The target was a DUF6883 domain-containing protein from Chromatiaceae, with the sequence: MRLPNANRAAIRPEKITHYLLSDDHPAGRHKARFFRACGFSKAAWKQLEAALLQHAVEHPVYEEQSTPFGVSYAIDGPLPSPDGRAPSIRAIWFLESGQNAPQFVTAYPLKARRN

The starting design was an 83-residue minibinder: GEEEAAAFAKEFAEEKFGEEYELEFIDSGAISDNVLMAIFTRRPKSDPEATPERLYIYVEAKDGKIIVYIAEGGKVKEVITIN

Backbone model:
């Protein structure tokens, strides 16, 4: 299955600039090193935005979870990156009940054992 | 905040499951202004060859209370209010 309404998916810019690519965020600093090692940068943050949105369109949902707030979707697949690599990542999206646009929650690299 | 909610989720998971399970924290993220999702894997300590299960803990801050939702197998299994 695919992410419902994937063409409407949205990422708050601060999730990219102040979380995924920020060395200053305590919870996100390790992730910033990962994404920068792939060639993403804060100055060209829209490259990471576009890659995450395309990842959500191109890959099937690995796992979904129903909650009283809506539905969580985990999407696994390679993330084509500016340095030419395509590391496997999991991206988490959330579709709040009564809404039609999935919102980006987080993304992280998958372990080597995970295919 | 988000950092405090993530720390709470980690402590909660260890207190509730740590005696019987080996837990690994994977990641967390806010799904709304007042709800944090925390993602774990767990494996029974009694079966170290078991495939780890994914465990999701949602922490909601509402009306001065903390409400914890424990989800596995694609749905919420338990809801606990912390007074």
């Amino acid at each position: 299955m695919r992410l419902p309404n994937a063409n409407r998916a949205a990422i708050r810019p601060e999730k990219i600039t102040h979380y995924l690519l920020s060395d200053d965020h305590p919870a996100g600093r390790h992730k910033a090193r990962f994404f920068r090692a792939c060639g993403f940068s804060k100055a060209a943050w829209k490259q990471l935005e576009a890659a995450l949105l395309q990842h959500a369109v191109e890959h099937p949902v690995y796992e979904e979870q129903s909650t009283p707030f809506g539905v969580s979707y985990a999407i696994d697949g390679p993330l084509p990156s500016p340095d030419g690599r395509a590391p496997s990542i999991r991206a988490i999206w959330f579709l709040e009940s009564g809404q039609n646009a999935p919102q980006f929650v987080t993304a992280y690299p998958l372990k080597a054992r995970r295919n | 905040g988000e950092e405090e909610a993530a720390a709470f989720a980690k402590e909660f998971a260890e207190e509730k499951f740590g005696e019987e399970y080996e837990l690994e924290f994977i990641d967390s993220g806010a799904i709304s202004d007042n709800v944090l999702m925390a993602i774990f894997t767990r494996r029974p300590k009694s079966d170290p060859e078991a495939t780890p299960e994914r465990l999701y803990i949602y922490v909601e801050a509402k009306d001065g209370k903390i409400i914890v939702y424990i989800a596995e197998g694609g749905k919420v299994k338990e809801v606990i209010t912390i007074n």

The site lay mostly on the target's strands. It combined a hydrophobic patch (I92, F94 and V105, with P68 and F69 from a loop), a polar stretch from E63 to T67, and a region where T106 and Y108 neighbored the helical residues K15, Y19 and K31. The binder met this surface mainly with its own strands. Every structure and every effect on binding described here was computed rather than measured.

The first design carried I31Y, in binder strand 1, where the isoleucine had rested against target F69, F94 and V105. In simulations of the complex, it was predicted to bind far less favorably than the starting design, which remained the incumbent. The tyrosine kept only F94, suggesting that a large ring with a polar tip fitted this hydrophobic spot poorly.

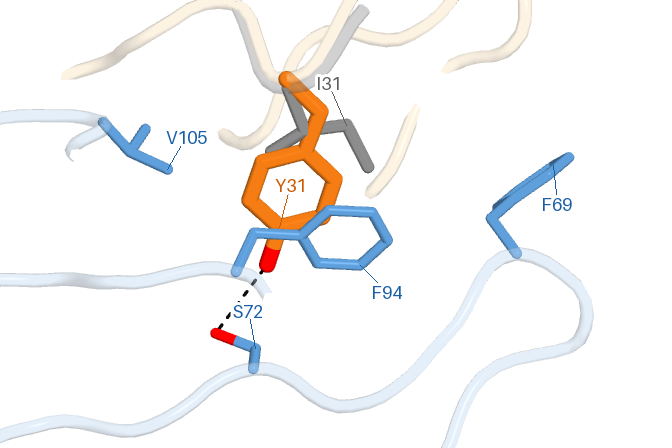
Binder substitution I31Y, with the old side chain in gray, the new one in orange, and target F69, S72, F94 and V105 in blue. Throughout, dashed lines are the polar contacts of just the one model drawn; only those that persist from model to model count as bonds in the text.

Next came I26L+D27V+R54N. Binder I26 had leaned on target Y108, D27 had formed a salt bridge with target K31 and a hydrogen bond to T106, and R54 had sat near the like charge of target R90. By the model's reckoning, this was a weaker binder than the incumbent. V27 still touched T106 and Y108 but made neither polar bond, L26 only grazed Y108, and N54 gained a hydrogen bond to target E63. Losing the carboxylate was a plausible cause, though the three substitutions could not be separated.

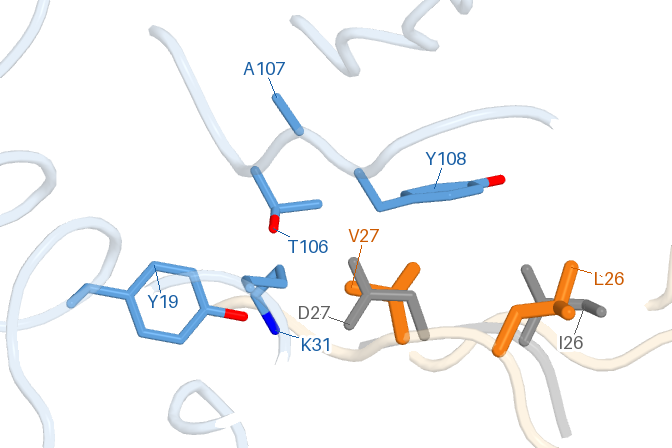
Binder substitutions D27V and I26L beside target Y19, K31, T106, A107 and Y108.

In E3P+E24P+I31L, the outgoing binder residues were E3, against target P26, E24, paired with target K111, and I31 on the hydrophobic patch. Predicted binding held steady, and the incumbent stayed. Neither proline made a lasting contact with the target, while L31 kept F94 and V105 but released F69. The two glutamate contacts therefore seemed dispensable, and leucine looked a more tolerable replacement than tyrosine.

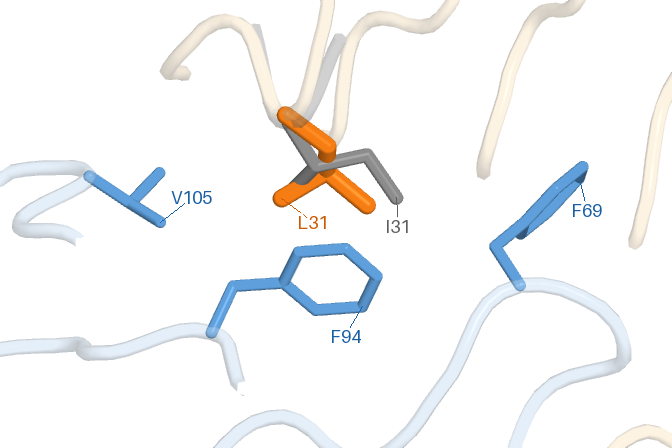
Binder substitution I31L among target F69, F94 and V105.

G29Y added a side chain to strand 1 where the glycine had only brushed target V105. It appeared detrimental to modelled binding and was set aside. Y29 lay against target F94 and V105, but the surroundings rearranged: binder D27 switched from target K31 to K15, binder M37 moved from target I92 to F94, and binder Y56 lost its hydrogen bond to target E63. Accommodating the ring may have cost more than its contacts returned.

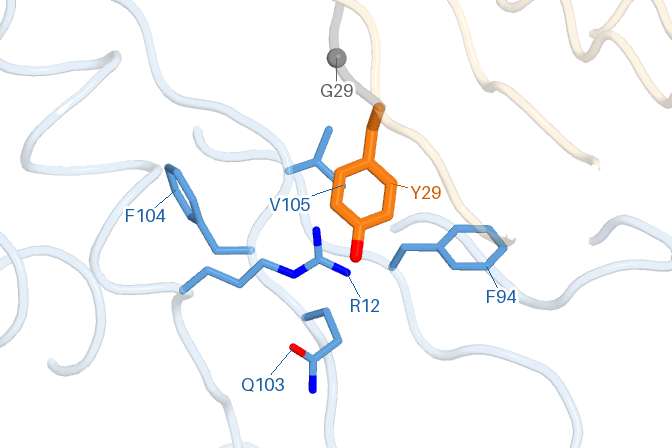
Binder substitution G29Y with target R12, F94, Q103, F104 and V105.

G29Y+Y58I+K75E combined that substitution with two others. Binder Y58, in strand 3, had hydrogen-bonded to target Q65 and lain across Q65, T67 and F69, while K75, in strand 5, had scarcely reached Q65 and S66. The combination rendered the binder stickier in the model and became the incumbent. The pose shifted, with Y29 against target F94, Q103 and V105, I58 retaining T67 and F69, and E75 making a backbone hydrogen bond to Q65. Binder D27 again paired with target K15. Since G29Y alone had hurt, one or both companions made the difference, perhaps because the smaller I58 let the sheet settle around Y29.

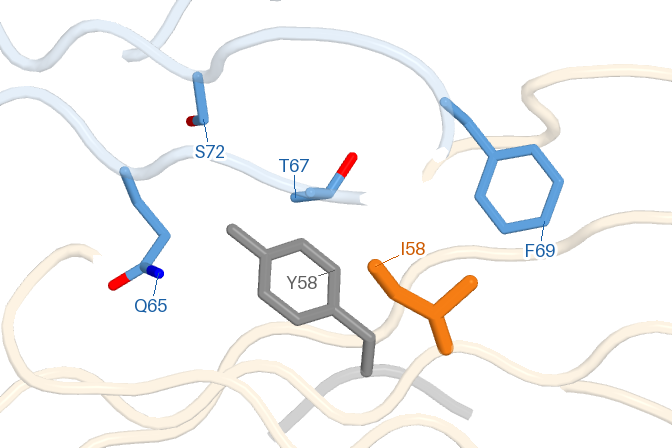
Binder substitution Y58I against target Q65, T67, F69 and S72.

I26V+Y29H+I31L altered strand 1, where I26 had touched target Y108 and made a backbone hydrogen bond to target K31, and Y29 and I31 had covered the hydrophobic patch. It was predicted to bind less favorably than the incumbent. V26 preserved both interactions, and L31 kept target F69 and F94 while losing E96. H29 hydrogen-bonded to target K15 but gave up F94 and Q103. Thinner coverage of the patch was a likely explanation, without any one substitution being isolated.

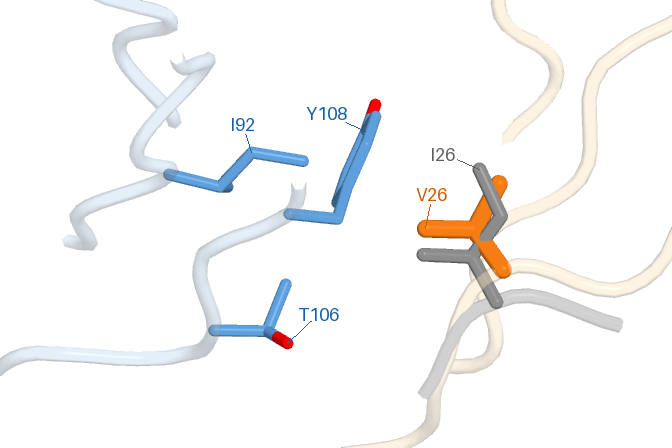
Binder substitution I26V near target I92, T106 and Y108.

R54D reversed a charge in strand 3, where the arginine had formed a salt bridge with target E63 while lying against target R90. By the model's reckoning, the variant was about as good a binder as the incumbent, and it was not adopted. D54 paired with R90 but now faced the like charge of E63, apparently trading one mixture of attraction and repulsion for another.

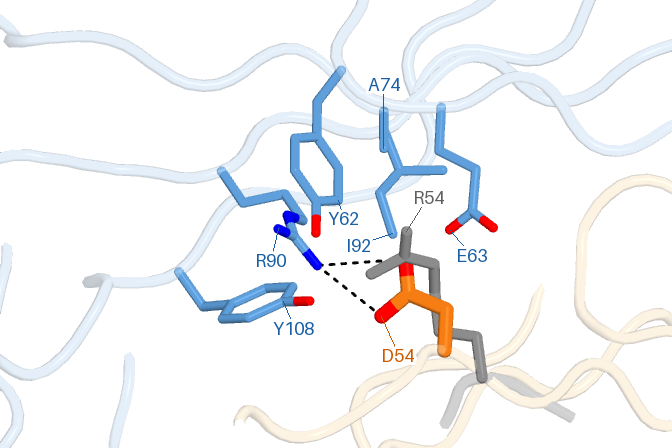
Binder substitution R54D with target Y62, E63, A74, R90, I92 and Y108.

E72R changed a strand 4 glutamate that had only skimmed target Q65. Predicted binding was higher, and this design became the incumbent. The arginine was just as marginal against Q65, so the contacts did not explain the gain. A longer-range electrostatic effect on this acidic binder was one possibility.

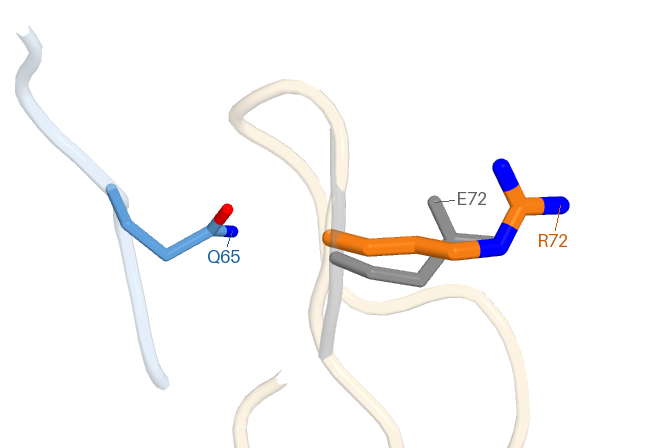
Binder substitution E72R beside target Q65.

The next design was D27L+E49Y+G73S. Binder D27 had held a salt bridge to target K15 and hydrogen bonds to Y19 and T106. In the binder's loops, E49 had no stable target partner and G73 made a backbone hydrogen bond to target Q65. The combination appeared severely detrimental to computed binding. L27 touched target V105 in place of the whole polar network, S73 lost the bond to Q65, and Y49 stayed clear of the target. Binder I26, I39 and R54 also lost contacts. D27L was the natural suspect, although G73S could have contributed.

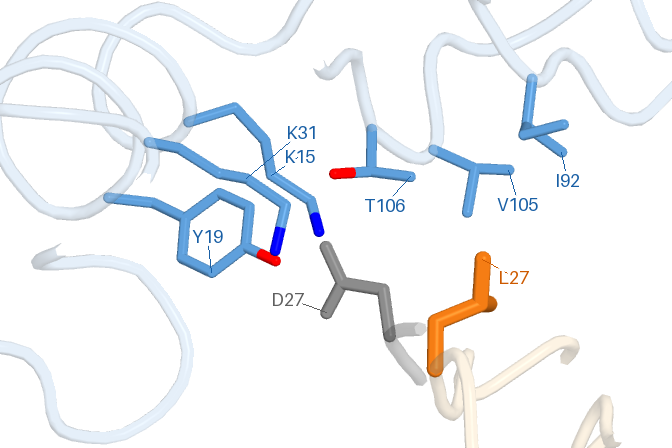
Binder substitution D27L among target K15, Y19, K31, I92, V105 and T106.

E49R changed only that loop glutamate, which lay outside the interface. It left the modelled binder neither more nor less sticky and was not kept. R49 found no lasting partner either, and a backbone hydrogen bond that appeared between binder G74 and target S66 brought no evident benefit.

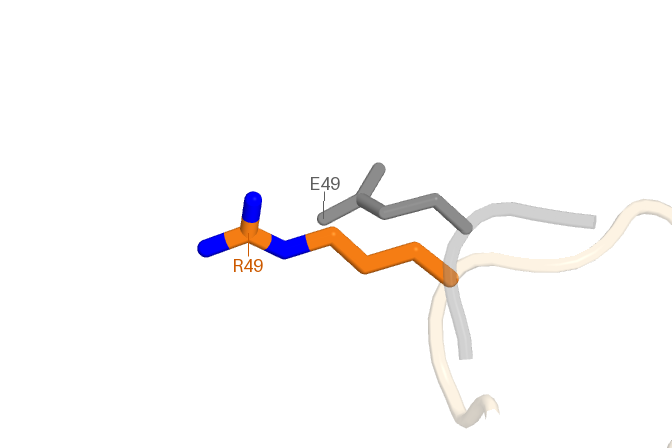
Binder substitution E49R, with no target residue close enough to be drawn.

E49T put a small, neutral side chain at the same unengaged position. In simulations it was predicted to bind about as favorably as the incumbent, which stayed in place. Threonine also made no steady contact, so the target seemed indifferent to the charge here.

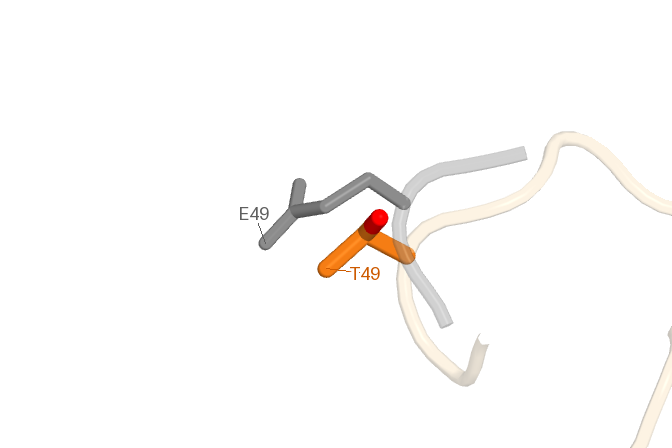
Binder substitution E49T, too far from the target for any of its residues to be drawn.

E60D shortened a strand 3 side chain that had lain against target F69. By the model's reckoning, this was a far weaker binder than the incumbent. D60 still touched F69, and binder E75 lost its backbone hydrogen bond to target Q65. Removing a methylene may have drawn the charge too near the ring, but the contacts hardly accounted for so large a loss.

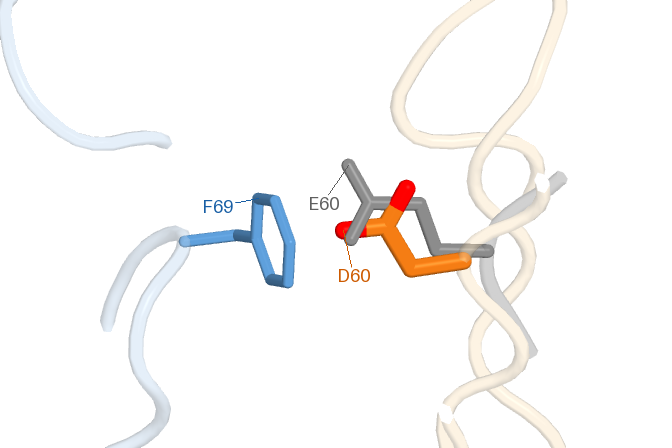
Binder substitution E60D next to target F69.

E60I replaced the same glutamate beside target F69 with a branched hydrocarbon. Predicted binding was lower, so E60 stayed. I60 maintained the F69 contact, leaving no obvious structural cause. Since neither keeping the charge nor adding hydrophobicity sufficed, glutamate's reach may have mattered.

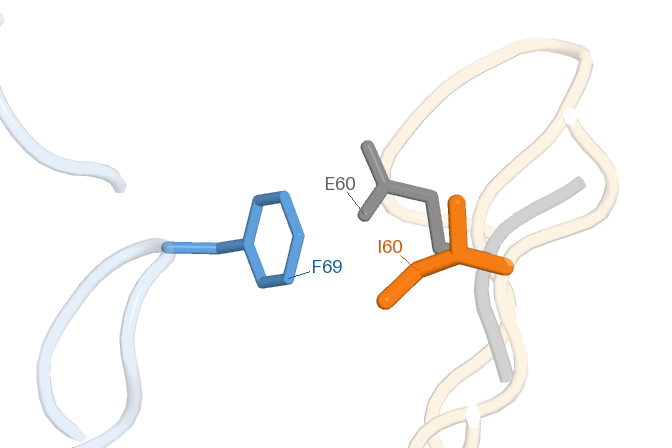
Binder substitution E60I next to target F69.

R54L removed the charge that had both attracted target E63 and repelled target R90. It appeared beneficial to modelled binding and was carried forward in the new incumbent. L54 rested against E63, and backbone hydrogen bonds formed from binder R72 to target Q65 and from binder G74 to target S66. Between opposite charges, a neutral side chain probably avoided the repulsion that arginine and aspartate each met. Asparagine was neutral too, but its companion substitutions had obscured its effect.

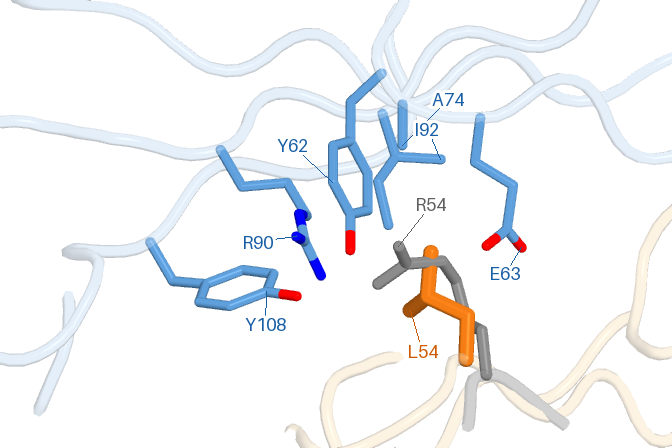
Binder substitution R54L with target Y62, E63, A74, R90, I92 and Y108.

Y69E replaced a strand 4 tyrosine that had covered target P68 and F69. In the model the binder was about as sticky as before, and the tyrosine was retained. E69 touched only P68, while binder L54 shifted from target E63 to R90. This ring's contact with F69 apparently contributed little.

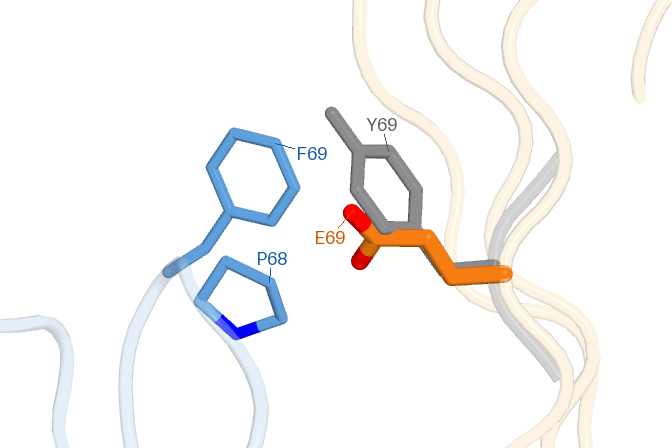
Binder substitution Y69E beside target P68 and F69.

I39S changed a strand 2 residue that had nestled against target I92. The variant was predicted to bind less favorably than the incumbent. The serine lost I92 and scarcely reached target V105, and the bond between binder G74 and target S66 disappeared. A small polar side chain presumably left this hydrophobic surface underfilled.

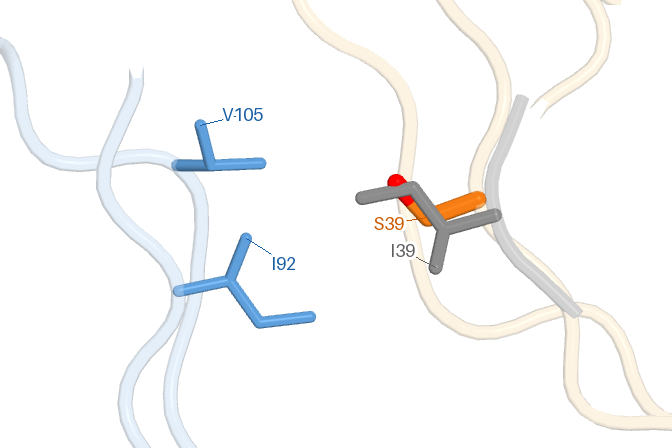
Binder substitution I39S near target I92 and V105.

G74R altered the loop glycine whose backbone had hydrogen-bonded to target Q65 and S66. By the model's reckoning, it made a weaker binder than the incumbent. R74 lost both bonds and merely brushed Q65, and binder L54 came away from target E63. Glycine probably allowed a backbone conformation that arginine could not easily adopt.

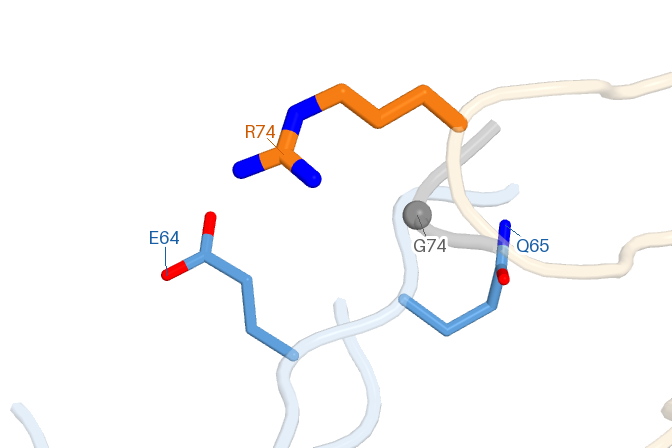
Binder substitution G74R beside target E64 and Q65.

Y69K put a positive charge in place of the binder tyrosine lying over target P68 and F69. Predicted binding was essentially unchanged, and the incumbent stood. Like glutamate, lysine kept only P68, suggesting that this position needed neither a ring nor a particular charge.

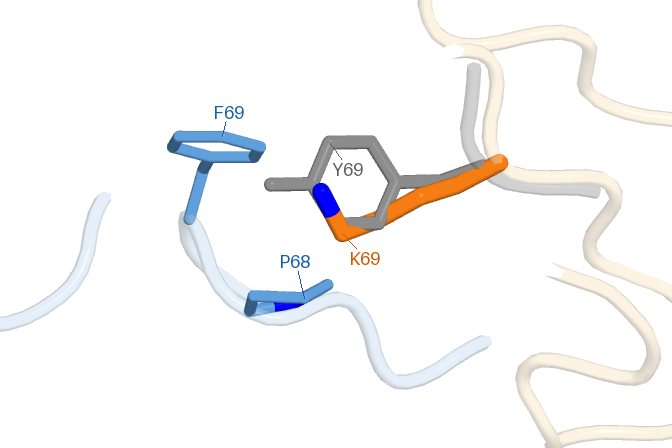
Binder substitution Y69K beside target P68 and F69.

The best design overall carried G29Y+R54L+Y58I+E72R+K75E. It was predicted to bind far better than the starting design, and its interface was modelled with confidence.

Its sequence was: GEEEAAAFAKEFAEEKFGEEYELEFIDSYAISDNVLMAIFTRRPKSDPEATPELLYIIVEAKDGKIIVYIARGGEVKEVITIN

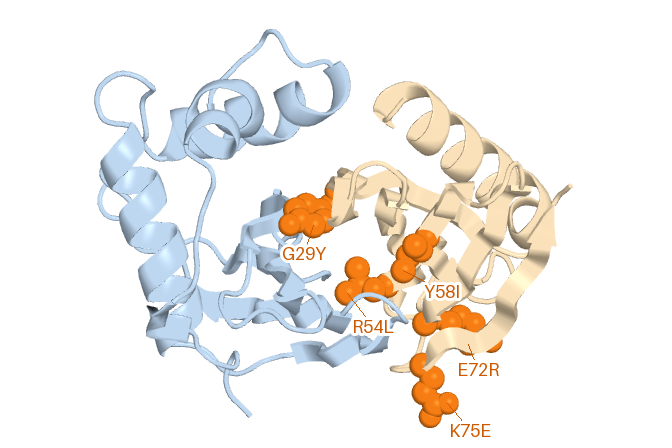
The final complex, with the target in pale blue, the binder in pale orange, and the side chains that differ from the start as orange spheres.

Taken together, the predictions favored a binder sheet that covered target F69, I92, F94 and V105 with well-fitted hydrophobic side chains, supplied here by I31, V35, M37, I39 and I58. Tyrosine at binder position 31 and serine at 39 were both unfavorable, and Y29 was part of an improvement only alongside I58 and E75. Binder position 60 preferred glutamate to isoleucine and especially to aspartate.

Around that core, the predictions favored keeping binder D27 facing target K15, Y19 and T106, although its hydrophobic replacements were tested only in combinations. They preferred leucine to either charge at binder position 54, between target E63 and R90, and arginine to glutamate at 72, for reasons that remained unclear. They also favored leaving G74, and possibly G73, intact so that the binder's backbone could hydrogen-bond along target Q65 and S66. Binder positions 49 and 69 accepted either charge and offered the most freedom.